An isoleucine in a short loop, directly after two acidic residues, is the most distinctive feature of the site considered here on a SpoIIAA-like protein from Desulfatibacillum. The site also takes in the flanking strands and a helix near the C-terminus. The binder is a nanobody (VHH). Every structure and binding outcome described here is computed, not measured.

Target sequence: MGISLDMNEDIGILVVTYLPEPVTPNDLAKQRKMVADALSSSGIQKVLIDASSLLRFPPIVAALEHNEKIAADEKLKTIKYAVLCSSLGQDERSLETTGINRGIYLKCFSSRKDALSWLVEKQEK

Starting nanobody: EVQLVESGGGLVQPGGSLRLSCAASGYTSSINIMGWYRQAPGKGREFVAAIIDEDVEVYADSVKGRFTISRDNSKNTVYLQMNSLRAEDTAVYYCAANFGLSLPGRYWGQGTQVTVSS

Folding the sequences together gives this model.
């Protein structure tokens, strides 16, 4: 509901952008379905989750369930995720750690540049 | 509306270099991605390189290590430095710009011809 999708198959990135609204477990389930459908038709394997406009991330129980559902999904579990947050506190680091422990290729960022650079594996140094 | 103007194409020998420029005008504050595509005779349009936001660079595998995309600090011009050119690089090169990460097709230039031949 409070999300938008933008993707480019040549670059190979799907961008999921959250609106500045509270996120419910139902919203997370809709996000998983929308993302899985978009990825099935595109061959994309990299996703930027732009949560930088959220005032707060979902409650820890909902975030843990969300990660478990991603790890159980045959398509979603194979994707590289960069999560862009407004800040990197303990909640964001806990999300990162629990996702990694479930086999999700995920990292959290507070900089859009750092998130995109990590996601695309910059070739120029 | 955004307008894109390419320049810098030409004829060059294999192993040579060219620098393409793409100047954007109009409502440019909303451009997050600029890049280059190319089209050789009888082929489909092929992604070459893009710069996302200010400095996140993406390249097609066929040009990595030889081509460098960059963006002017004033932000309305992007460049494609093409080194170690090969006959296979012969194509019309098109500048493209999008809002967000939606490439290609939002805005396109007219194209500039690059020919690599002895």
């Amino acid at each position: 509901m409070g999300i938008s999708l933008d993707m480019n198959e040549d670059i190979g990135i799907l961008v999921v952008t959250y609106l500045p609204e509270p996120v419910t477990p139902n919203d997370l389930a809709k996000q998983r379905k929308m993302v899985a459908d978009a990825l099935s038709s595109s061959g994309i394997q990299k996703v930027l989750i732009d949560a930088s406009s959220l005032l707060r991330f979902p409650p820890i129980v909902a975030a843990l369930e969300h990660n478990e559902k991603i790890a159980a999904d045959e398509k979603l579990k194979t994707i590289k995720y960069a999560v862009l947050c407004s800040s990197l506190g303990q909640d964001e680091r806990s999300l990162e750690t629990t996702g990694i422990n479930r086999g999700i290729y995920l990292k959290c960022f507070s900089s859009r540049k750092d998130a995109l650079s990590w996601l695309v594996e910059k070739q120029e140094k | 509306e955004v307008q894109l103007v390419e320049s810098g194409g030409g004829l060059v020998q294999p192993g040579g270099s060219l620098r393409l420029s793409c100047a954007a005008s109009g409502y440019t504050s909303s451009i997050n991605i600029m890049g280059w595509y190319r089209q050789a005779p009888g082929k489909g349009r092929e992604f070459v390189a893009a710069i996302i936001d200010e400095d996140v660079e993406v390249y097609a595998d066929s040009v990595k290590g030889r081509f460098t995309i960059s963006r002017d600090n004033s932000k309305n011009t992007v460049y494609l430095q093409m080194n170690s050119l090969r006959a296979e690089d012969t194509a019309v090169y098109y500048c493209a710009a999008n809002f967000g990460l939606s490439l290609p097709g939002r805005y396109w230039g007219q194209g500039t011809q690059v020919t690599v031949s002895s």

The loop isoleucine is target I11. Substitutions are always in the nanobody, and each mutant is built on and compared with the best design so far, called the parent.

## Mutant 1

S30G+N98L+L101F alters CDR1 and CDR3 of the starting design, which has no reliable pose from which to read contacts. The calculation favors this mutant, and it becomes the parent. F101 lies against target D6, M7, N8, I13 and V15, with backbone hydrogen bonds to D6 and N8. L98 grazes target N8, and G30 makes no lasting contact. The aromatic ring plausibly anchors CDR3 on the strands, although its effect is not isolated.

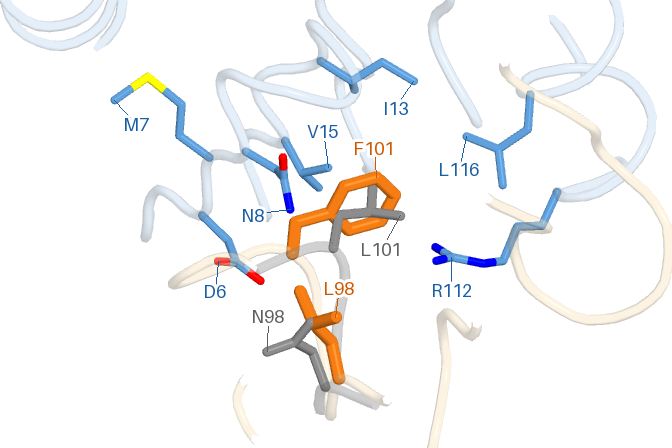
L101F and N98L near target D6, M7, N8, I13 and V15, with old side chains gray, new ones orange and target residues blue. The close-ups each come from a single predicted structure, whose polar contacts are dashed; some don't hold up in repeat predictions, and the text doesn't count them.

## Mutant 2

I52S+F101I+S102H replaces that ring, along with S102, which hydrogen-bonds to target D6, and I52 in CDR2, which brushes target I11, I13 and L116. The predicted loss is large. No dependable pose remains, perhaps because a branched isoleucine cannot cover the strands as a flat ring does.

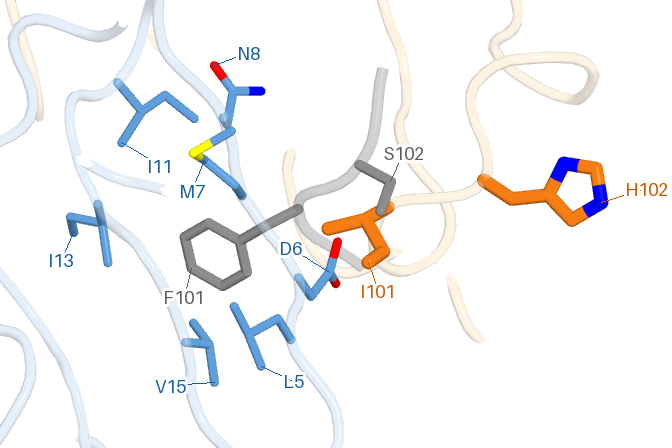
F101I and S102H, overlaid on the parent's pose, near target D6, N8, I13 and V15.

## Mutant 3

G100A+F101P+L103Y changes F101 and nearby CDR3 residues: G100 lightly touches target D6, and L103 target M7. This mutant is strongly disfavored by the calculation and cannot be placed with confidence. Proline lacks both the aromatic face and the backbone NH, which may undo the fit along the strand.

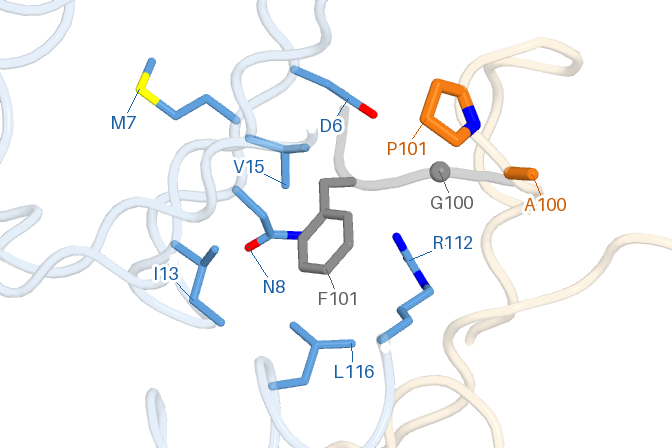
F101P and G100A, overlaid on the parent's pose, near target D6, M7, N8 and V15.

## Mutant 4

L98K+G100L+S102F replaces L98 and G100, which skim target N8 and D6 respectively, and the serine bonded to D6. It is predicted to impair binding severely. The pose is lost even with F101 present, suggesting that bulky neighbors or the new charge keep the ring from seating.

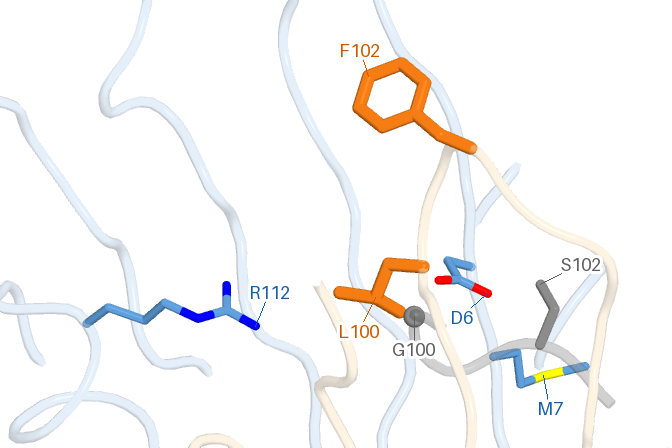
S102F and G100L, overlaid on the parent's pose, near target D6, M7 and R112.

## Mutant 5

I52F+D55R+F101V alters the lightly engaged I52, the strand-covering F101, and D55 in CDR2, which forms a salt bridge with target K113. A large predicted loss follows, with no credible pose. Valine offers less surface than phenylalanine and arginine would face a like charge, so either could contribute.

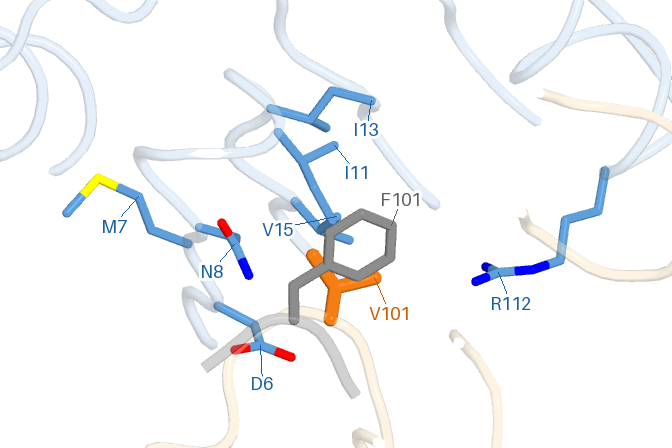
F101V, overlaid on the parent's pose, near target D6, N8, I13 and V15.

## Mutant 6

V58A+G100A+F101V again changes G100 and F101 at the target strands, together with V58 in CDR2, which rests on target I11 and V120. The calculation heavily disfavors it and finds no settled pose. Shrinking hydrophobic side chains in both loops probably removes too much packing.

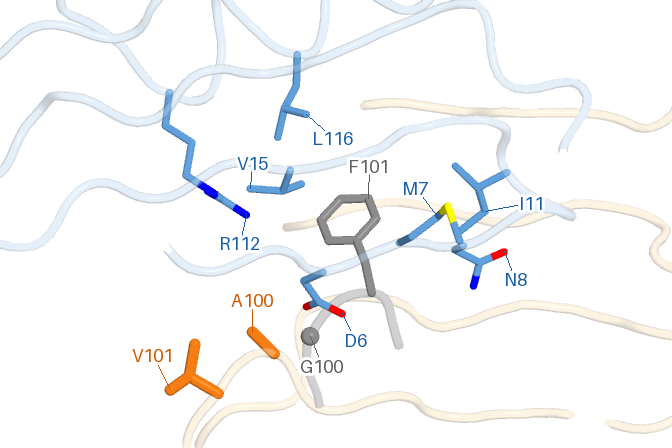
F101V and G100A, overlaid on the parent's pose, near target D6, N8, I11 and V15.

## Mutant 7

N32G+D53L+P104F spans all three CDRs. In the parent, N32 grazes target R112, D53 forms a salt bridge with it, and P104 has no stable contact. The mutant is predicted to diminish binding. L53 lies against target K113 and L116, while G32 and F104 find no steady partner. The new packing apparently fails to repay the lost charge pair.

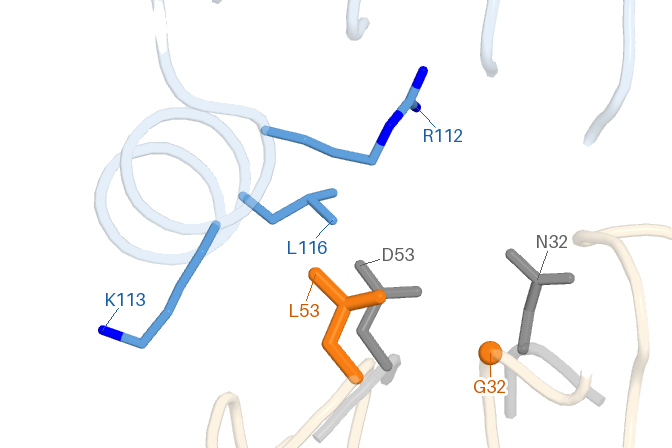
D53L and N32G near target R112, K113 and L116.

## Mutant 8

I33T+V56S+S102T affects I33 (CDR1) on target I11, V56 (CDR2) on target L116, S117 and V120, and S102 at target D6. The result is a large predicted loss. No pose is trustworthy, possibly because small polar side chains suit the hydrophobic loop and helix surfaces poorly.

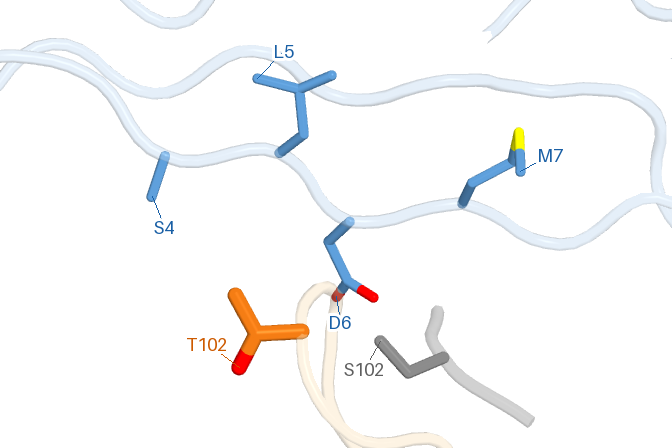
S102T, overlaid on the parent's pose, near target S4, L5, D6 and M7.

## Mutant 9

D55E+L103P+P104S lengthens the acid paired with target K113 and replaces L103, marginally at target M7, and the unengaged P104. Predicted binding is essentially unchanged, so the parent stays. E55 touches K113 without a salt bridge, P103 meets target N8, and S104 remains free. I52 settles onto target I11, while S102 loses a hydrogen bond to target D6. These gains and losses may cancel.

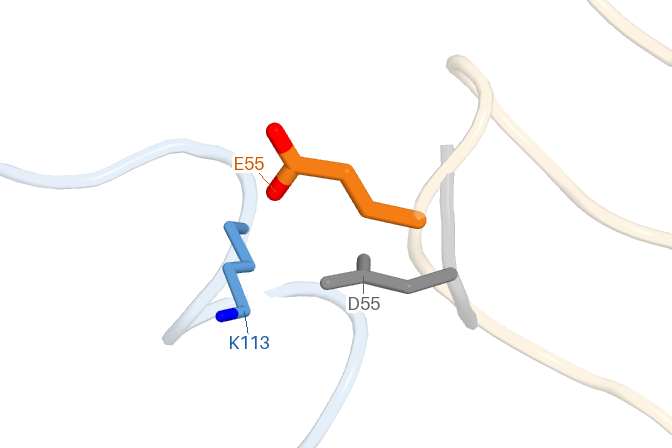
D55E beside target K113.

## Mutant 10

E54G+D55N+P104S removes the salt-bridge partner of target K113 and replaces E54 and P104, neither in steady contact. It is predicted to improve binding and becomes the parent. N55 still rests on K113, while G54 and S104 stay unengaged. I52 now packs against target I11, and L103 against target N8 and D10. F101 and S102 give up their backbone hydrogen bonds to target D6, and F101 its packing there. The benefit may come from a shift toward the target loop, but no single substitution can be credited.

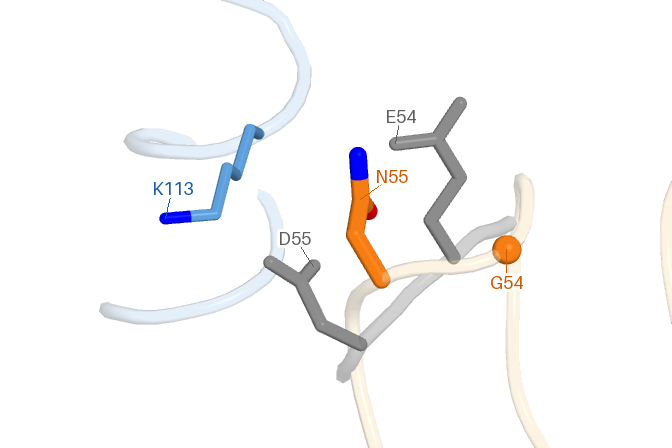
D55N and E54G near target K113.

## Mutant 11

N55E+E57T+L103T replaces N55 on target K113, E57 at the edge of target V120, and L103 on target N8 and D10. The calculation shows no clear preference, and the parent is kept. E55 and T57 preserve the earlier contacts, T103 retains only N8, and V56 gains target S117. These positions appear fairly tolerant.

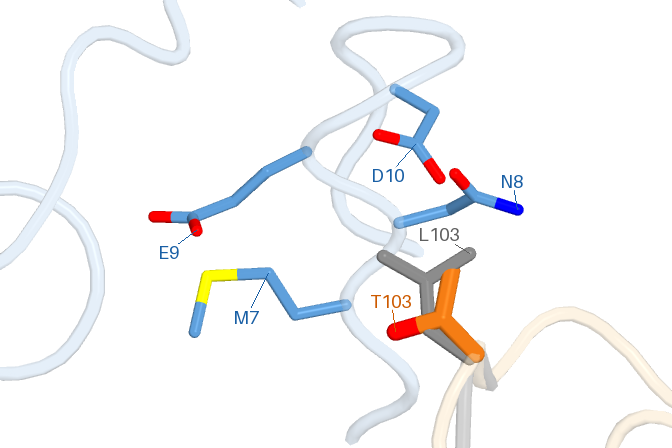
L103T near target M7, N8, E9 and D10.

## Mutant 12

D53Q+V56L+S102N changes the acid paired with target R112, the valine on target K113 and L116, and a serine that now only brushes target D6 and M7. Predicted binding falls sharply, and no reliable pose survives. Losing the salt bridge is a likely factor, as in mutant 7, though the larger leucine may also crowd the helix.

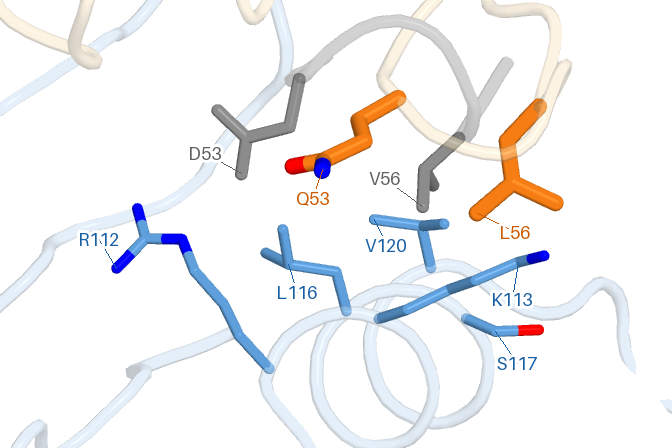
V56L and D53Q, overlaid on the parent's pose, near target R112, K113, L116 and V120.

## Mutant 13

Y59S+S102D+G105D replaces the same serine near target D6, plus Y59 (CDR2) and G105 (CDR3), which lack persistent contacts. It is predicted to boost binding and becomes the parent. F101 regains packing against D6, but S59 and D105 find no steady partner, and D102 sits close to the like charge of D6. The contacts do not readily explain the gain.

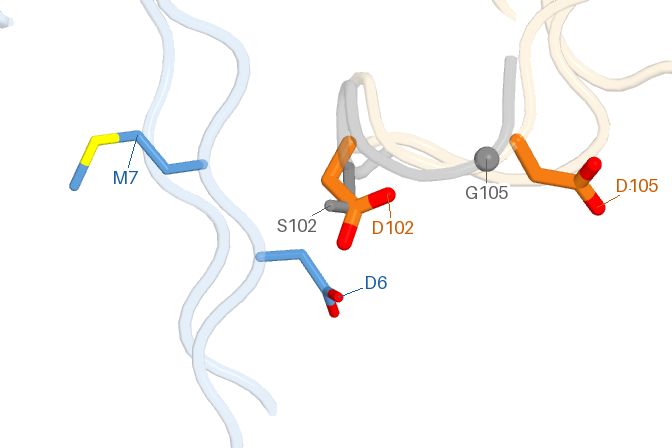
S102D and G105D near target D6 and M7.

## Mutant 14

D53Q+F101H+D102H alters the partner of target R112, the ring on the strands and the acid near target D6. The calculation strongly disfavors the mutant and leaves its placement uncertain. Any relief of repulsion is probably outweighed by the lost salt bridge and a smaller, more polar ring over target I13 and V15.

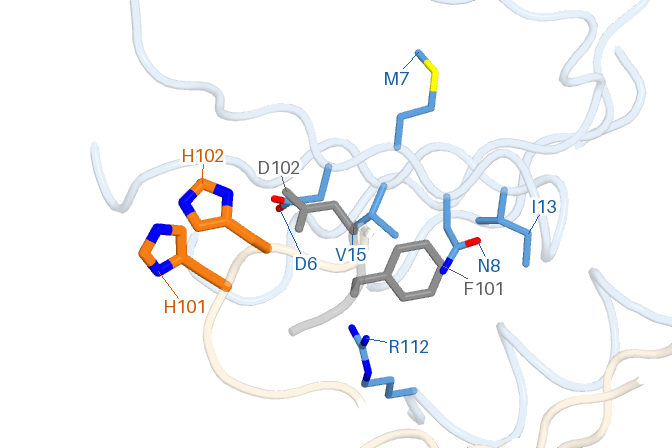
F101H and D102H, overlaid on the parent's pose, near target D6, N8, I13 and V15.

## Mutant 15

N55E+S59Y+L103P changes N55 on target K113, the unengaged S59, and L103 on target N8 and D10. It gives a predicted loss. E55 keeps K113, Y59 has no stable contact, and P103 holds only N8. Packing also lapses between F47 and target I11, V56 and target K113, and F101 and target D6. E55 and P103 both appear in neutral mutants, so the restored tyrosine or the combination may be responsible.

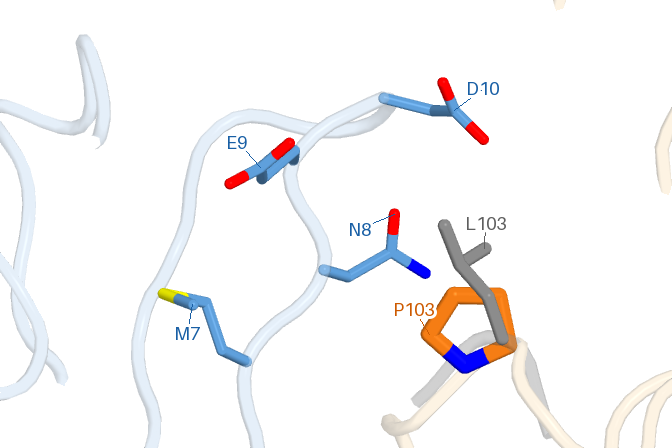
L103P near target M7, N8, E9 and D10.

## Final design

The best design is mutant 13, which carries S30G+E54G+D55N+Y59S+N98L+L101F+S102D+P104S+G105D. It shows a large predicted gain over the start, and its interface is modelled with moderate confidence.

Final nanobody: EVQLVESGGGLVQPGGSLRLSCAASGYTSGINIMGWYRQAPGKGREFVAAIIDGNVEVSADSVKGRFTISRDNSKNTVYLQMNSLRAEDTAVYYCAALFGFDLSDRYWGQGTQVTVSS

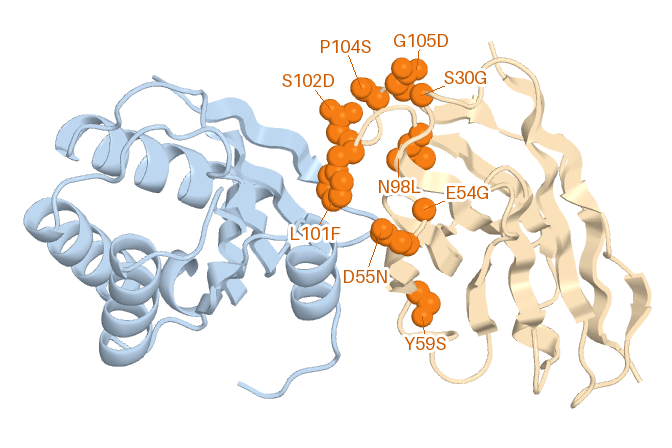
The final complex, with the target pale blue, the nanobody pale orange and side chains that differ from the start as orange spheres.

The predictions favor a binder that engages strands, loop and helix together, although each preference is inferred from combined substitutions. On the strands, they favor phenylalanine at 101, covering target D6, N8, I13 and V15 with a backbone hydrogen bond to N8. At the loop, hydrophobic I33, I52, V58 and framework F47 surround target I11, while target D10 receives a hydrogen bond from framework Y37, a salt bridge from R106 and packing from L103. On the helix, they favor aspartate at 53 opposite target R112, and valines at 56 and 58 against target L116 and V120. A salt bridge from position 55 to target K113 appears dispensable.

The changes to avoid, as far as the disfavored mutants show, are aliphatic residues, proline or histidine at 101, a neutral residue at 53, anything larger than glycine at 100, bulky rings at 102, and smaller or more polar side chains at 33, 56 and 58.